User: How does a binder grip a site made largely of loops, where greasy prolines and leucines sit among charged arginines and exposed backbone? My target is an Actinomycetes short-chain dehydrogenase/reductase (SDR), and my binder is a nanobody, numbered sequentially along its chain.

Target: MLFSPRPSLSWIKPVLDTEASDLADALALNVIAAAAAVRAVLPEMRRHRRGSLLFTTGGAAVEPHRDRAASAIAYAAESAYVRMLHDALADQGVHAAQVTVVGPLGPGARHEPDAVAQQLWRLHTERDQSLVVLR

Starting nanobody: QVQLVESGGGLVQAGGSLRLSCAASGFTEPIDLVHWYRQAPGKEREWVAAIEIEEGITHYADSVKGRFTISRDNAKNTVYLQMNSLKPEDTAVYYCNVVQWDGWFDFADYWGQGTQVTVSA

A model of the two together, with the target as the first chain:
Amino acid sequence: MLFSPRPSLSWIKPVLDTEASDLADALALNVIAAAAAVRAVLPEMRRHRRGSLLFTTGGAAVEPHRDRAASAIAYAAESAYVRMLHDALADQGVHAAQVTVVGPLGPGARHEPDAVAQQLWRLHTERDQSLVVLR
Amino acid sequence: QVQLVESGGGLVQAGGSLRLSCAASGFTEPIDLVHWYRQAPGKEREWVAAIEIEEGITHYADSVKGRFTISRDNAKNTVYLQMNSLKPEDTAVYYCNVVQWDGWFDFADYWGQGTQVTVSA
């Protein structure tokens, strides 16, 4: 499973202008929907003792920007969830891991799409890390 | 090469008006959001206004509501900030900030060099 939701443009504003509903929506997107997706796919992975749960976040997960408060808070909560999944599933053959991409992605950008795809594949195959930060 | 050029700053008396422009060039993909920020001497950078480019939805800081209007001309790839009823407290360097979805994980942002606005009493 690869979980990579798009944040809302309406969440890009100063922390002092961030409303409670923005936080609720960001948590729904990055935490609640992630948990729902995991519950949908995890029973089959546990039966076969094989699977990967991969999660992506933007740079606000490690470098909170004052104008990305809703995403930064939701990413912190998601990271805690992924760490707990990783530990709970380690003896069941299921790997949970997170990739944080800091900076622009695209052809000619800081992060080439093929390079990010290789990191996701490495986490899937090597199962050696629960968190990778691409700077 | 991406470029953001702010213009329209200057000196104006309190109660006066100015119109700032942010001209964007070199972007190969659609711009999603444009902000105006300002920074007064000795203060942190302050958000002023935003426009969501596709829908035209606008947002304003409380300190400028009813006085400032953000707008766009998509044919010119330009965003404007109409500033009316200016106060000495509006004196700052005004910055354009462009936000664009990277297509995958996050929004990328770009900054202009700023334009000076000075409001005399």

Model: It has to cover the nonpolar patches while finding partners for the polar groups it buries. All the structures and binding outcomes here are computed predictions, not measurements.

User: Binder D102, in CDR3, only grazes target G103 and L105. If we make D102E, do we lose affinity?

Model: No, predicted affinity is kept. The longer side chain reaches target P104, but the pose shifts, and binder D32 loses its salt bridge to target R6. Gains and losses seem to cancel, so the starting design remains the running best.

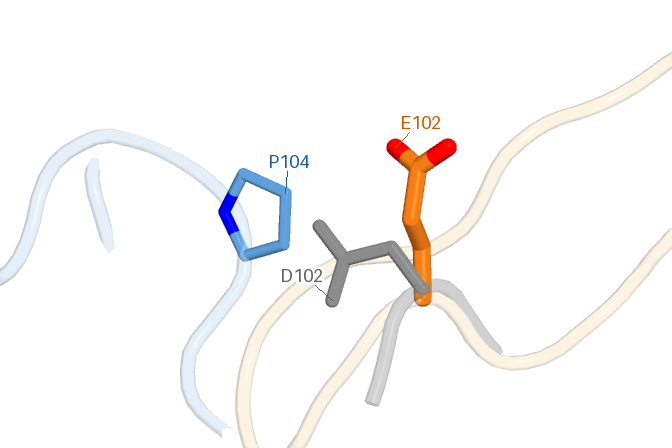
D102E near target P104, with the old binder laid onto the new pose; the old side chain is gray, the new one orange and target residues blue. Each close-up shows one of several predicted models, with close polar atoms joined by dashes; the discussion ignores those that don't recur across predictions.

User: Binder D106, also in CDR3, rests on target G58, hydrogen-bonds to the G59 backbone and forms a salt bridge with R68. Were the binder to carry D106K, how would it fare?

Model: Likely worse than the running best. The mutant has no reliable modelled pose, but lysine would plausibly turn the attraction to target R68 into repulsion.

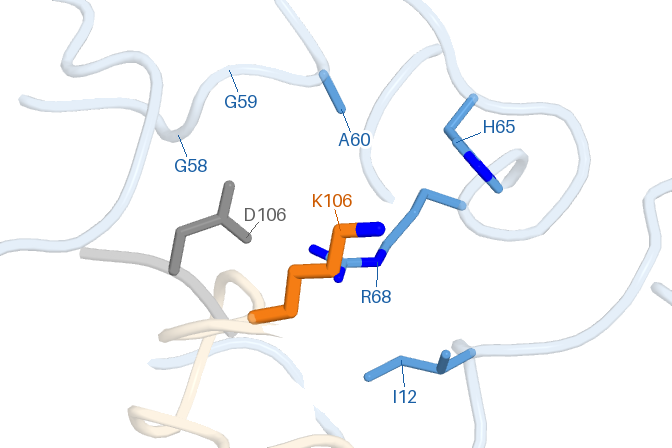
D106K laid onto the earlier design's pose, near target G58, G59 and R68.

User: In CDR1, binder L33 lies against target I12. Is L33F a gain-of-affinity substitution?

Model: No, it reduces predicted affinity. No convincing pose emerges, so I can only infer that a broad, rigid ring fits this spot less well than leucine.

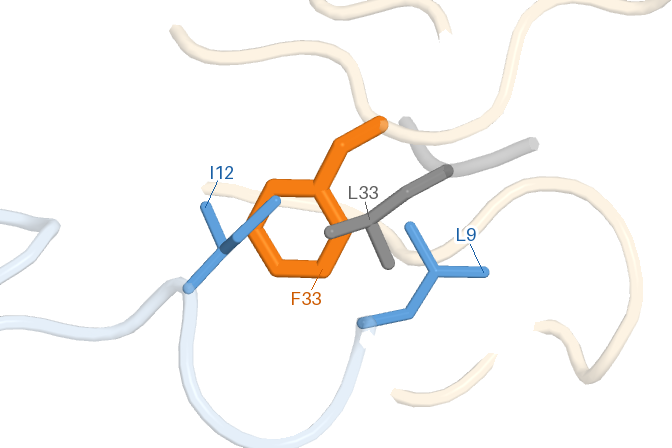
L33F beside target L9 and I12.

User: Take that same leucine against target I12. Will the target be bound less tightly after L33E?

Model: Yes, less tightly, by prediction, and again the pose is uncertain. A carboxylate is costly to strip of water, and an isoleucine neighbour probably offers nothing in return.

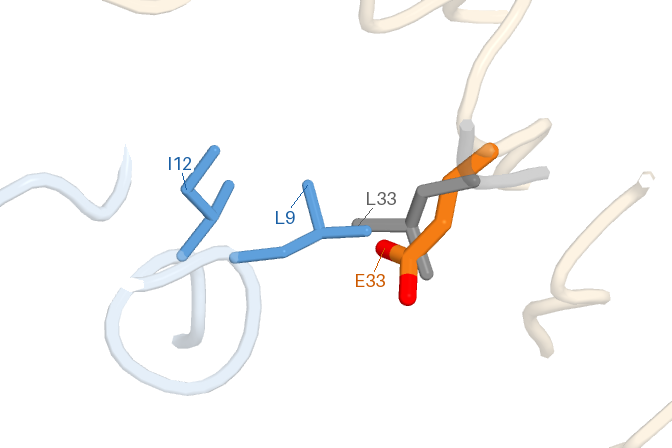
L33E beside target L9 and I12.

User: Binder W101, in CDR3, lies against target R6 and P7. Would the W101E mutant outcompete the running best?

Model: Plausibly not; they look evenly matched in the model. Glutamate forms salt bridges with target R6 and R68 and touches L9. However, the pose shifts, and binder D32 and Y37 lose their bonds to target R6 and D67, respectively. The new pairings may only replace what is lost, and W101 stays.

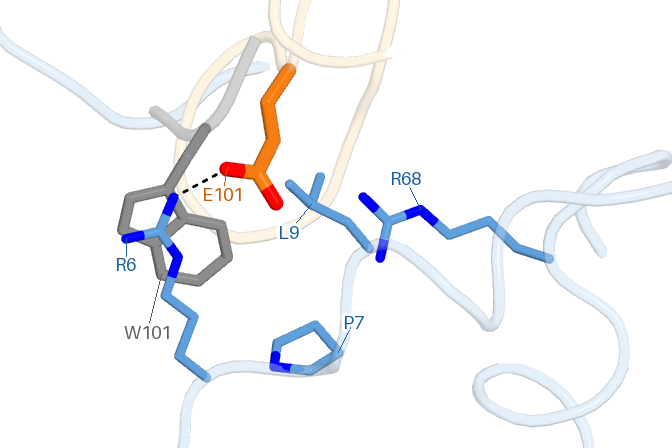
W101E among target R6, P7, L9 and R68.

User: I'm deciding whether to order W101D, replacing that same ring on target R6 and P7. Does it bind better or worse than the running best?

Model: Worse; predicted binding drops, with no dependable pose. Aspartate has glutamate's charge but is one carbon shorter, so it may give up the ring's packing without reaching the arginines.

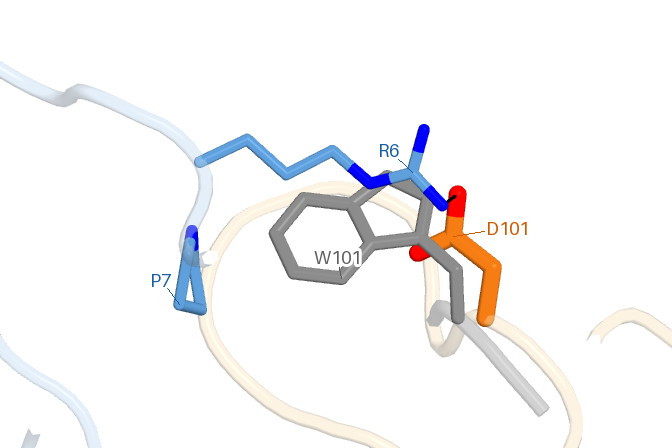
W101D beside target R6 and P7.

User: Binder A108, in CDR3, just brushes target P104. If we make A108K, do we lose affinity?

Model: No, we gain a great deal of predicted affinity, and this mutant becomes the running best. Lysine lies against target P104, probably using the hydrocarbon part of its side chain. Binder W104 also gains a hydrogen bond to target S4 and contact with P113 and V116, although the salt bridge from binder D32 to target R6 goes. A better-seated CDR3 may account for the size of the gain.

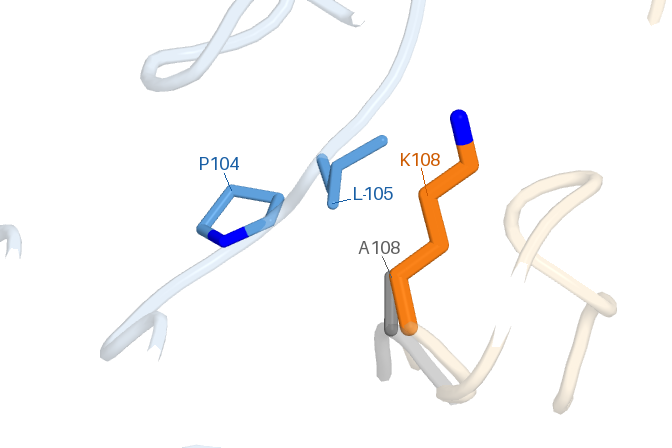
A108K beside target P104 and L105.

User: With K108 in place, binder D106 still pairs with target R68. How would a binder carrying D106S fare?

Model: Likely far worse than the running best. Serine hydrogen-bonds to the target G103 backbone instead, the pose shifts, and binder W104 loses target S4 and P113. Both replacements here remove the negative charge, which suggests that it helps position the loop.

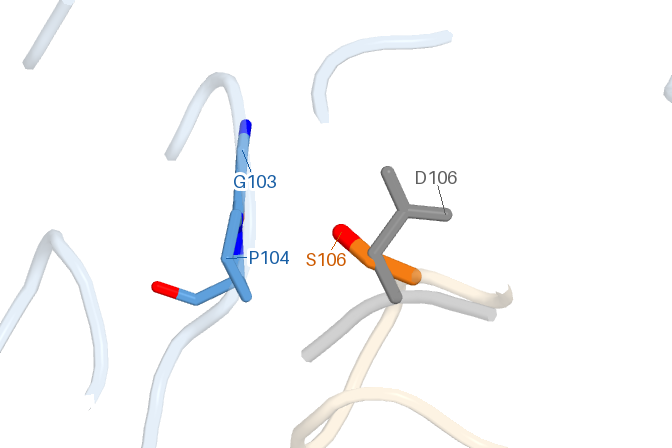
D106S near target G103 and P104, with the old binder laid onto the new pose.

User: Binder L33 still touches target I12. Is L33I a gain-of-affinity substitution?

Model: No, it lowers predicted affinity. Isoleucine contacts target L9 instead, while binder H35 picks up I12 and binder W104 loses target S4 and V116. Since even an isomer falls short, leucine's shape seems to matter as well as its greasiness.

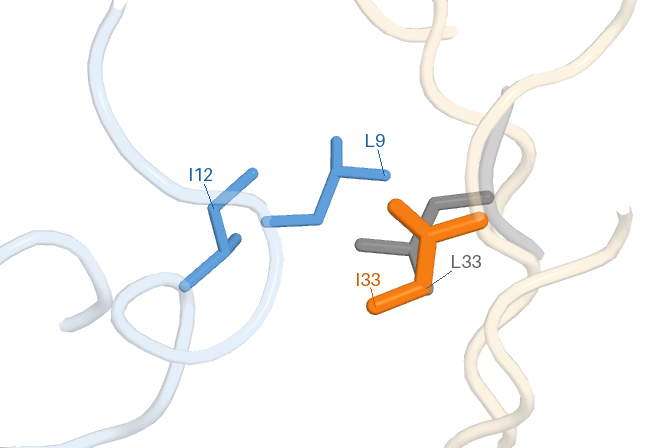
L33I beside target L9 and I12.

User: Binder F107, in CDR3, starts out against target P7, S8, L9 and I12, with a backbone hydrogen bond to R68. Will the target be bound less tightly after F107K?

Model: Yes, far less tightly in the prediction, and no credible pose is found. The likely cost is twofold: a ring leaves a largely nonpolar patch, and a positive charge arrives near target R68.

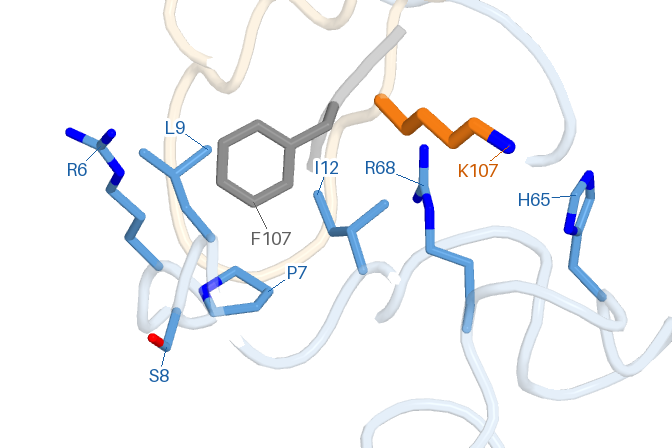
F107K laid onto the earlier design's pose, near target P7, S8, L9, I12 and R68.

User: Binder E52, in CDR2, has no consistent contact with the target. Would E52K outcompete the running best?

Model: No, it is predicted to lose by a wide margin, and its pose is unresolved. The contacts don't explain this. Perhaps the charge reversal is unwelcome near an arginine-bearing site, or it disturbs the binder's own loops.

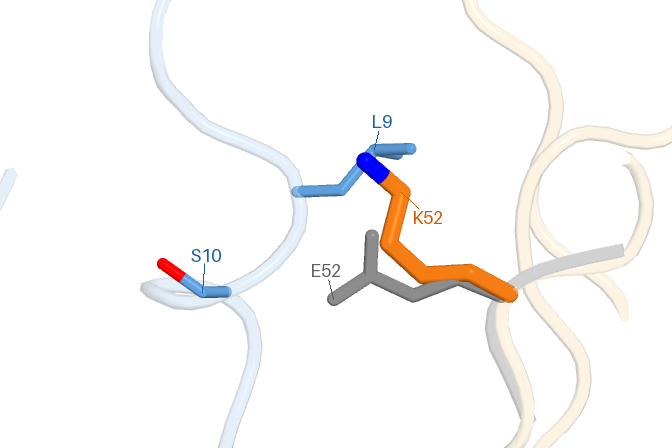
E52K laid onto the earlier design's pose, near target L9 and S10.

User: In the running best, binder W101 rests on target R6. If I order W101R, should I expect better or worse binding?

Model: Better; predicted binding improves greatly, and W101R joins A108K in the running best. Despite the like charge, arginine lies against target R6, touches L9 and hydrogen-bonds to the P7 backbone. Binder H35 also gains target I12, and binder E52 gains target L9 and S10. A long, flexible side chain that donates a hydrogen bond seems to outweigh the repulsion.

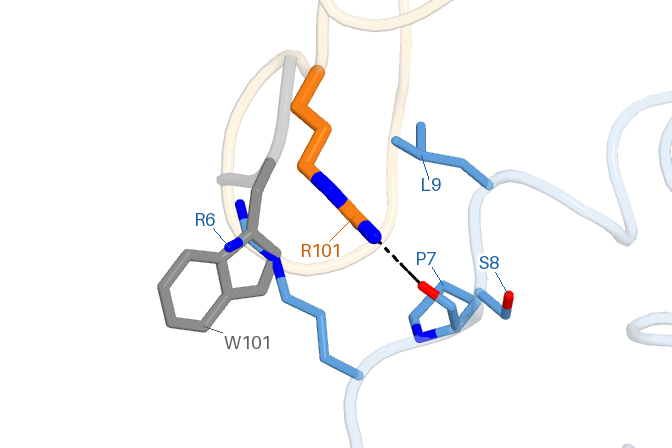
W101R among target R6, P7, S8 and L9.

User: Binder D102 now sits against target P104. If we make D102G, do we lose affinity?

Model: Yes, predicted affinity falls sharply. Glycine hardly reaches target P104 or L105, and binder G103 and W104 lose their backbone hydrogen bonds to target R6. Glutamate is tolerated here in the starting design, so the loop may need a side chain, or an acidic one, to hold its shape.

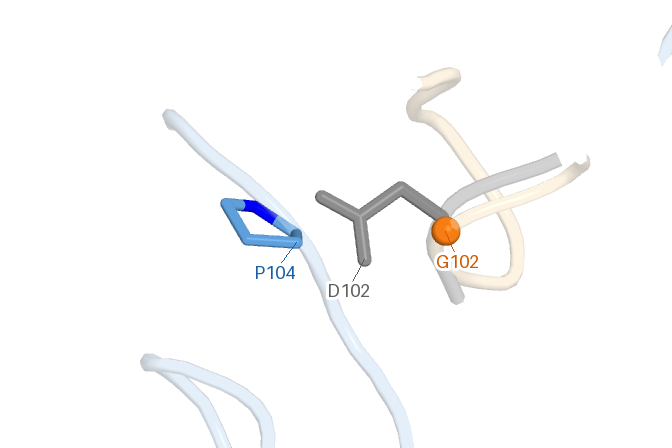
D102G beside target P104.

User: Next door, binder G103 hydrogen-bonds through its backbone to target R6. Were the binder to carry G103L, how would it fare?

Model: Likely far worse than the running best. Leucine keeps that bond, adds a backbone bond to target L105, and packs against L105, G106 and P107. Yet binder H35 loses its packing on target I12, and binder E52 its packing on target S10. The bulk may pull the binder off that stretch, so local gains can mislead.

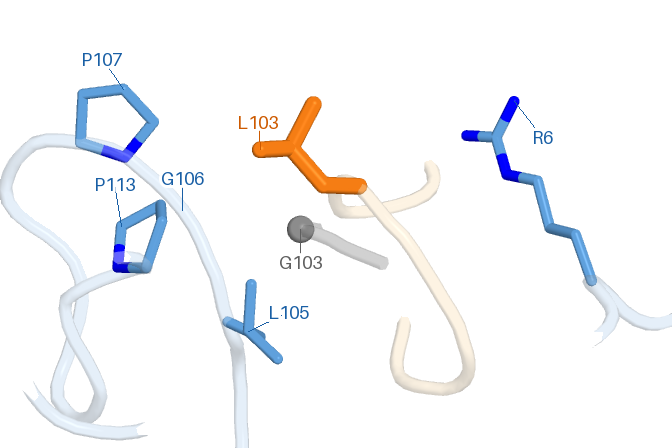
G103L among target R6, L105, G106 and P107.

User: Binder H35, in CDR1, touches target I12 and hydrogen-bonds to its backbone. Is H35Y a gain-of-affinity substitution?

Model: No, it greatly reduces predicted affinity. Tyrosine keeps both interactions, but binder W47 loses target P14, and binder E52 loses its packing on target L9 and S10. The larger ring probably props the neighbouring surfaces apart.

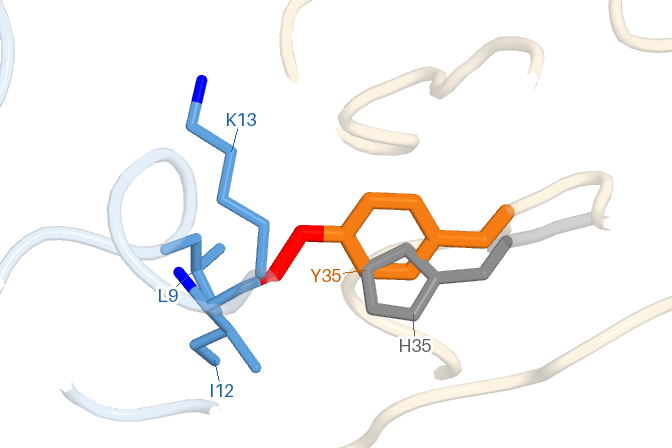
H35Y beside target L9, I12 and K13.

User: Binder R101 lies against target R6 and L9 and bonds to the P7 backbone. Will the target be bound less tightly after R101Y?

Model: Yes, much less tightly, according to the model. Tyrosine still covers target R6 and L9 and removes the repulsion, but the P7 hydrogen bond goes, as does the packing of binder E52 on target S10. That bond may be what sets arginine above both aromatic residues.

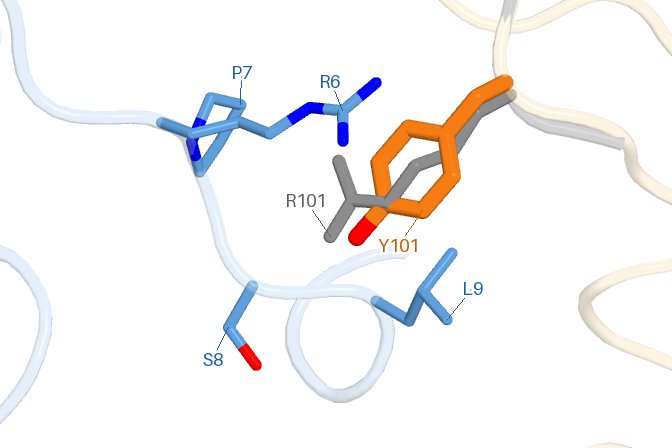
R101Y among target R6, P7, S8 and L9.

User: Binder F105, in CDR3, nestles against target T56, T57, G58, V101 and L105, and its backbone bonds to R68. Would F105W outcompete the running best?

Model: No, plausibly it would lose, as its predicted binding is weaker. Tryptophan keeps all those contacts and adds target P7, so the contacts don't explain the drop. The bigger ring may be a strained fit.

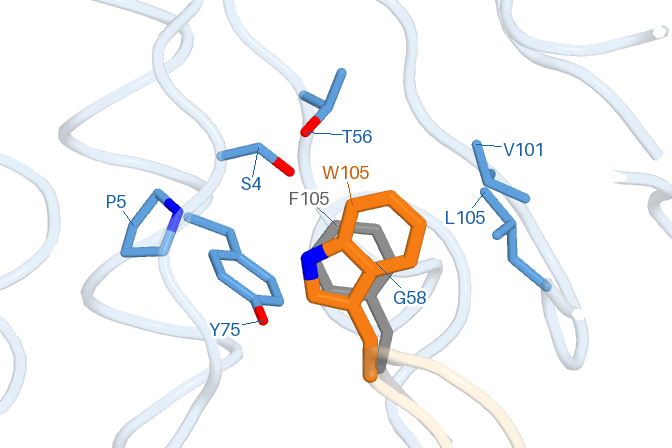
F105W among target T56, G58, Y75, V101 and L105.

User: What about ordering F105V, with valine in that same pocket by target T56, V101 and L105? Does it bind better or worse than the running best?

Model: Worse; predicted binding drops steeply. Of the ring's partners, valine keeps only target G58. Salt bridges form from binder E44 to target R66 and from binder D106 to target R68, but apparently cannot make up for an underfilled pocket.

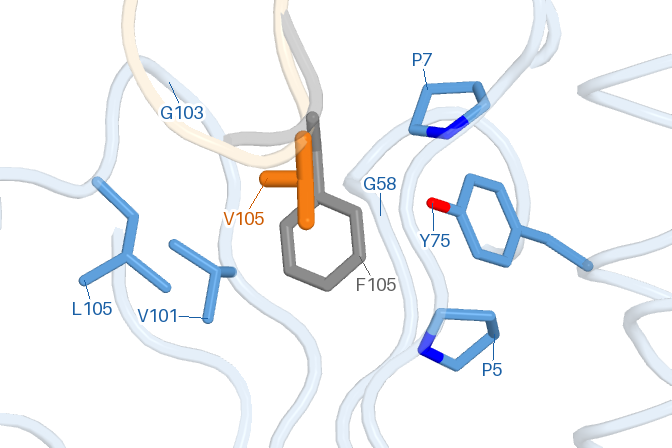
F105V among target G58, Y75, V101 and L105.

User: Which design comes out best overall, and what does this target want?

Model: The best carries W101R and A108K. It is predicted to bind far better than the starting nanobody, with a confidently modelled interface.

Final nanobody: QVQLVESGGGLVQAGGSLRLSCAASGFTEPIDLVHWYRQAPGKEREWVAAIEIEEGITHYADSVKGRFTISRDNAKNTVYLQMNSLKPEDTAVYYCNVVQRDGWFDFKDYWGQGTQVTVSA

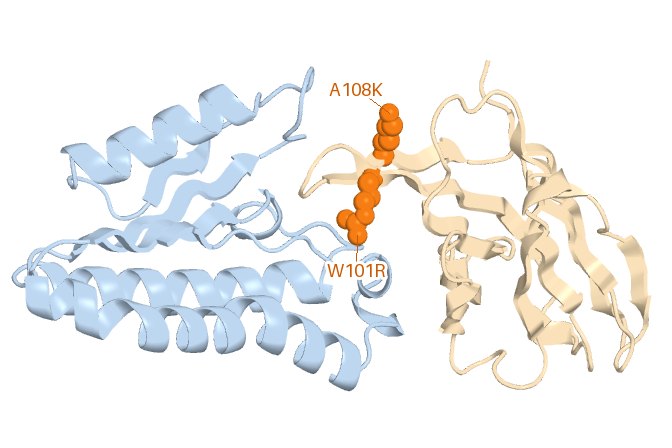
The whole final complex, with the target pale blue, the binder pale orange and the side chains that differ from the start as orange spheres.

The predictions favor a CDR3 anchored by rings of suitable size. Binder F105 fills the pocket by target T56, V101 and L105, binder F107 covers target I12 and R68, and binder W104, never varied, lies against target R6 and L105. Around them, they favor arginine at binder 101 to reach the target P7 backbone, lysine at 108, glycine at 103 and an acidic residue at 102. Aspartate at 106 and glutamate at 52 are also preferred, although neither forms a salt bridge in the final model.

Along the target stretch from L9 to P14, the predictions favor a close fit, with binder L33 and H35 on target I12, binder E52 on target L9 and S10, and binder W47 on target P14. They disfavor lysine at binder 52, 106 or 107, extra bulk at 33, 35, 103 or 105, and cutting back the side chains at 102 or 105. Above all, they favor substitutions that seat the whole interface, since a new local contact can come at the cost of others farther away.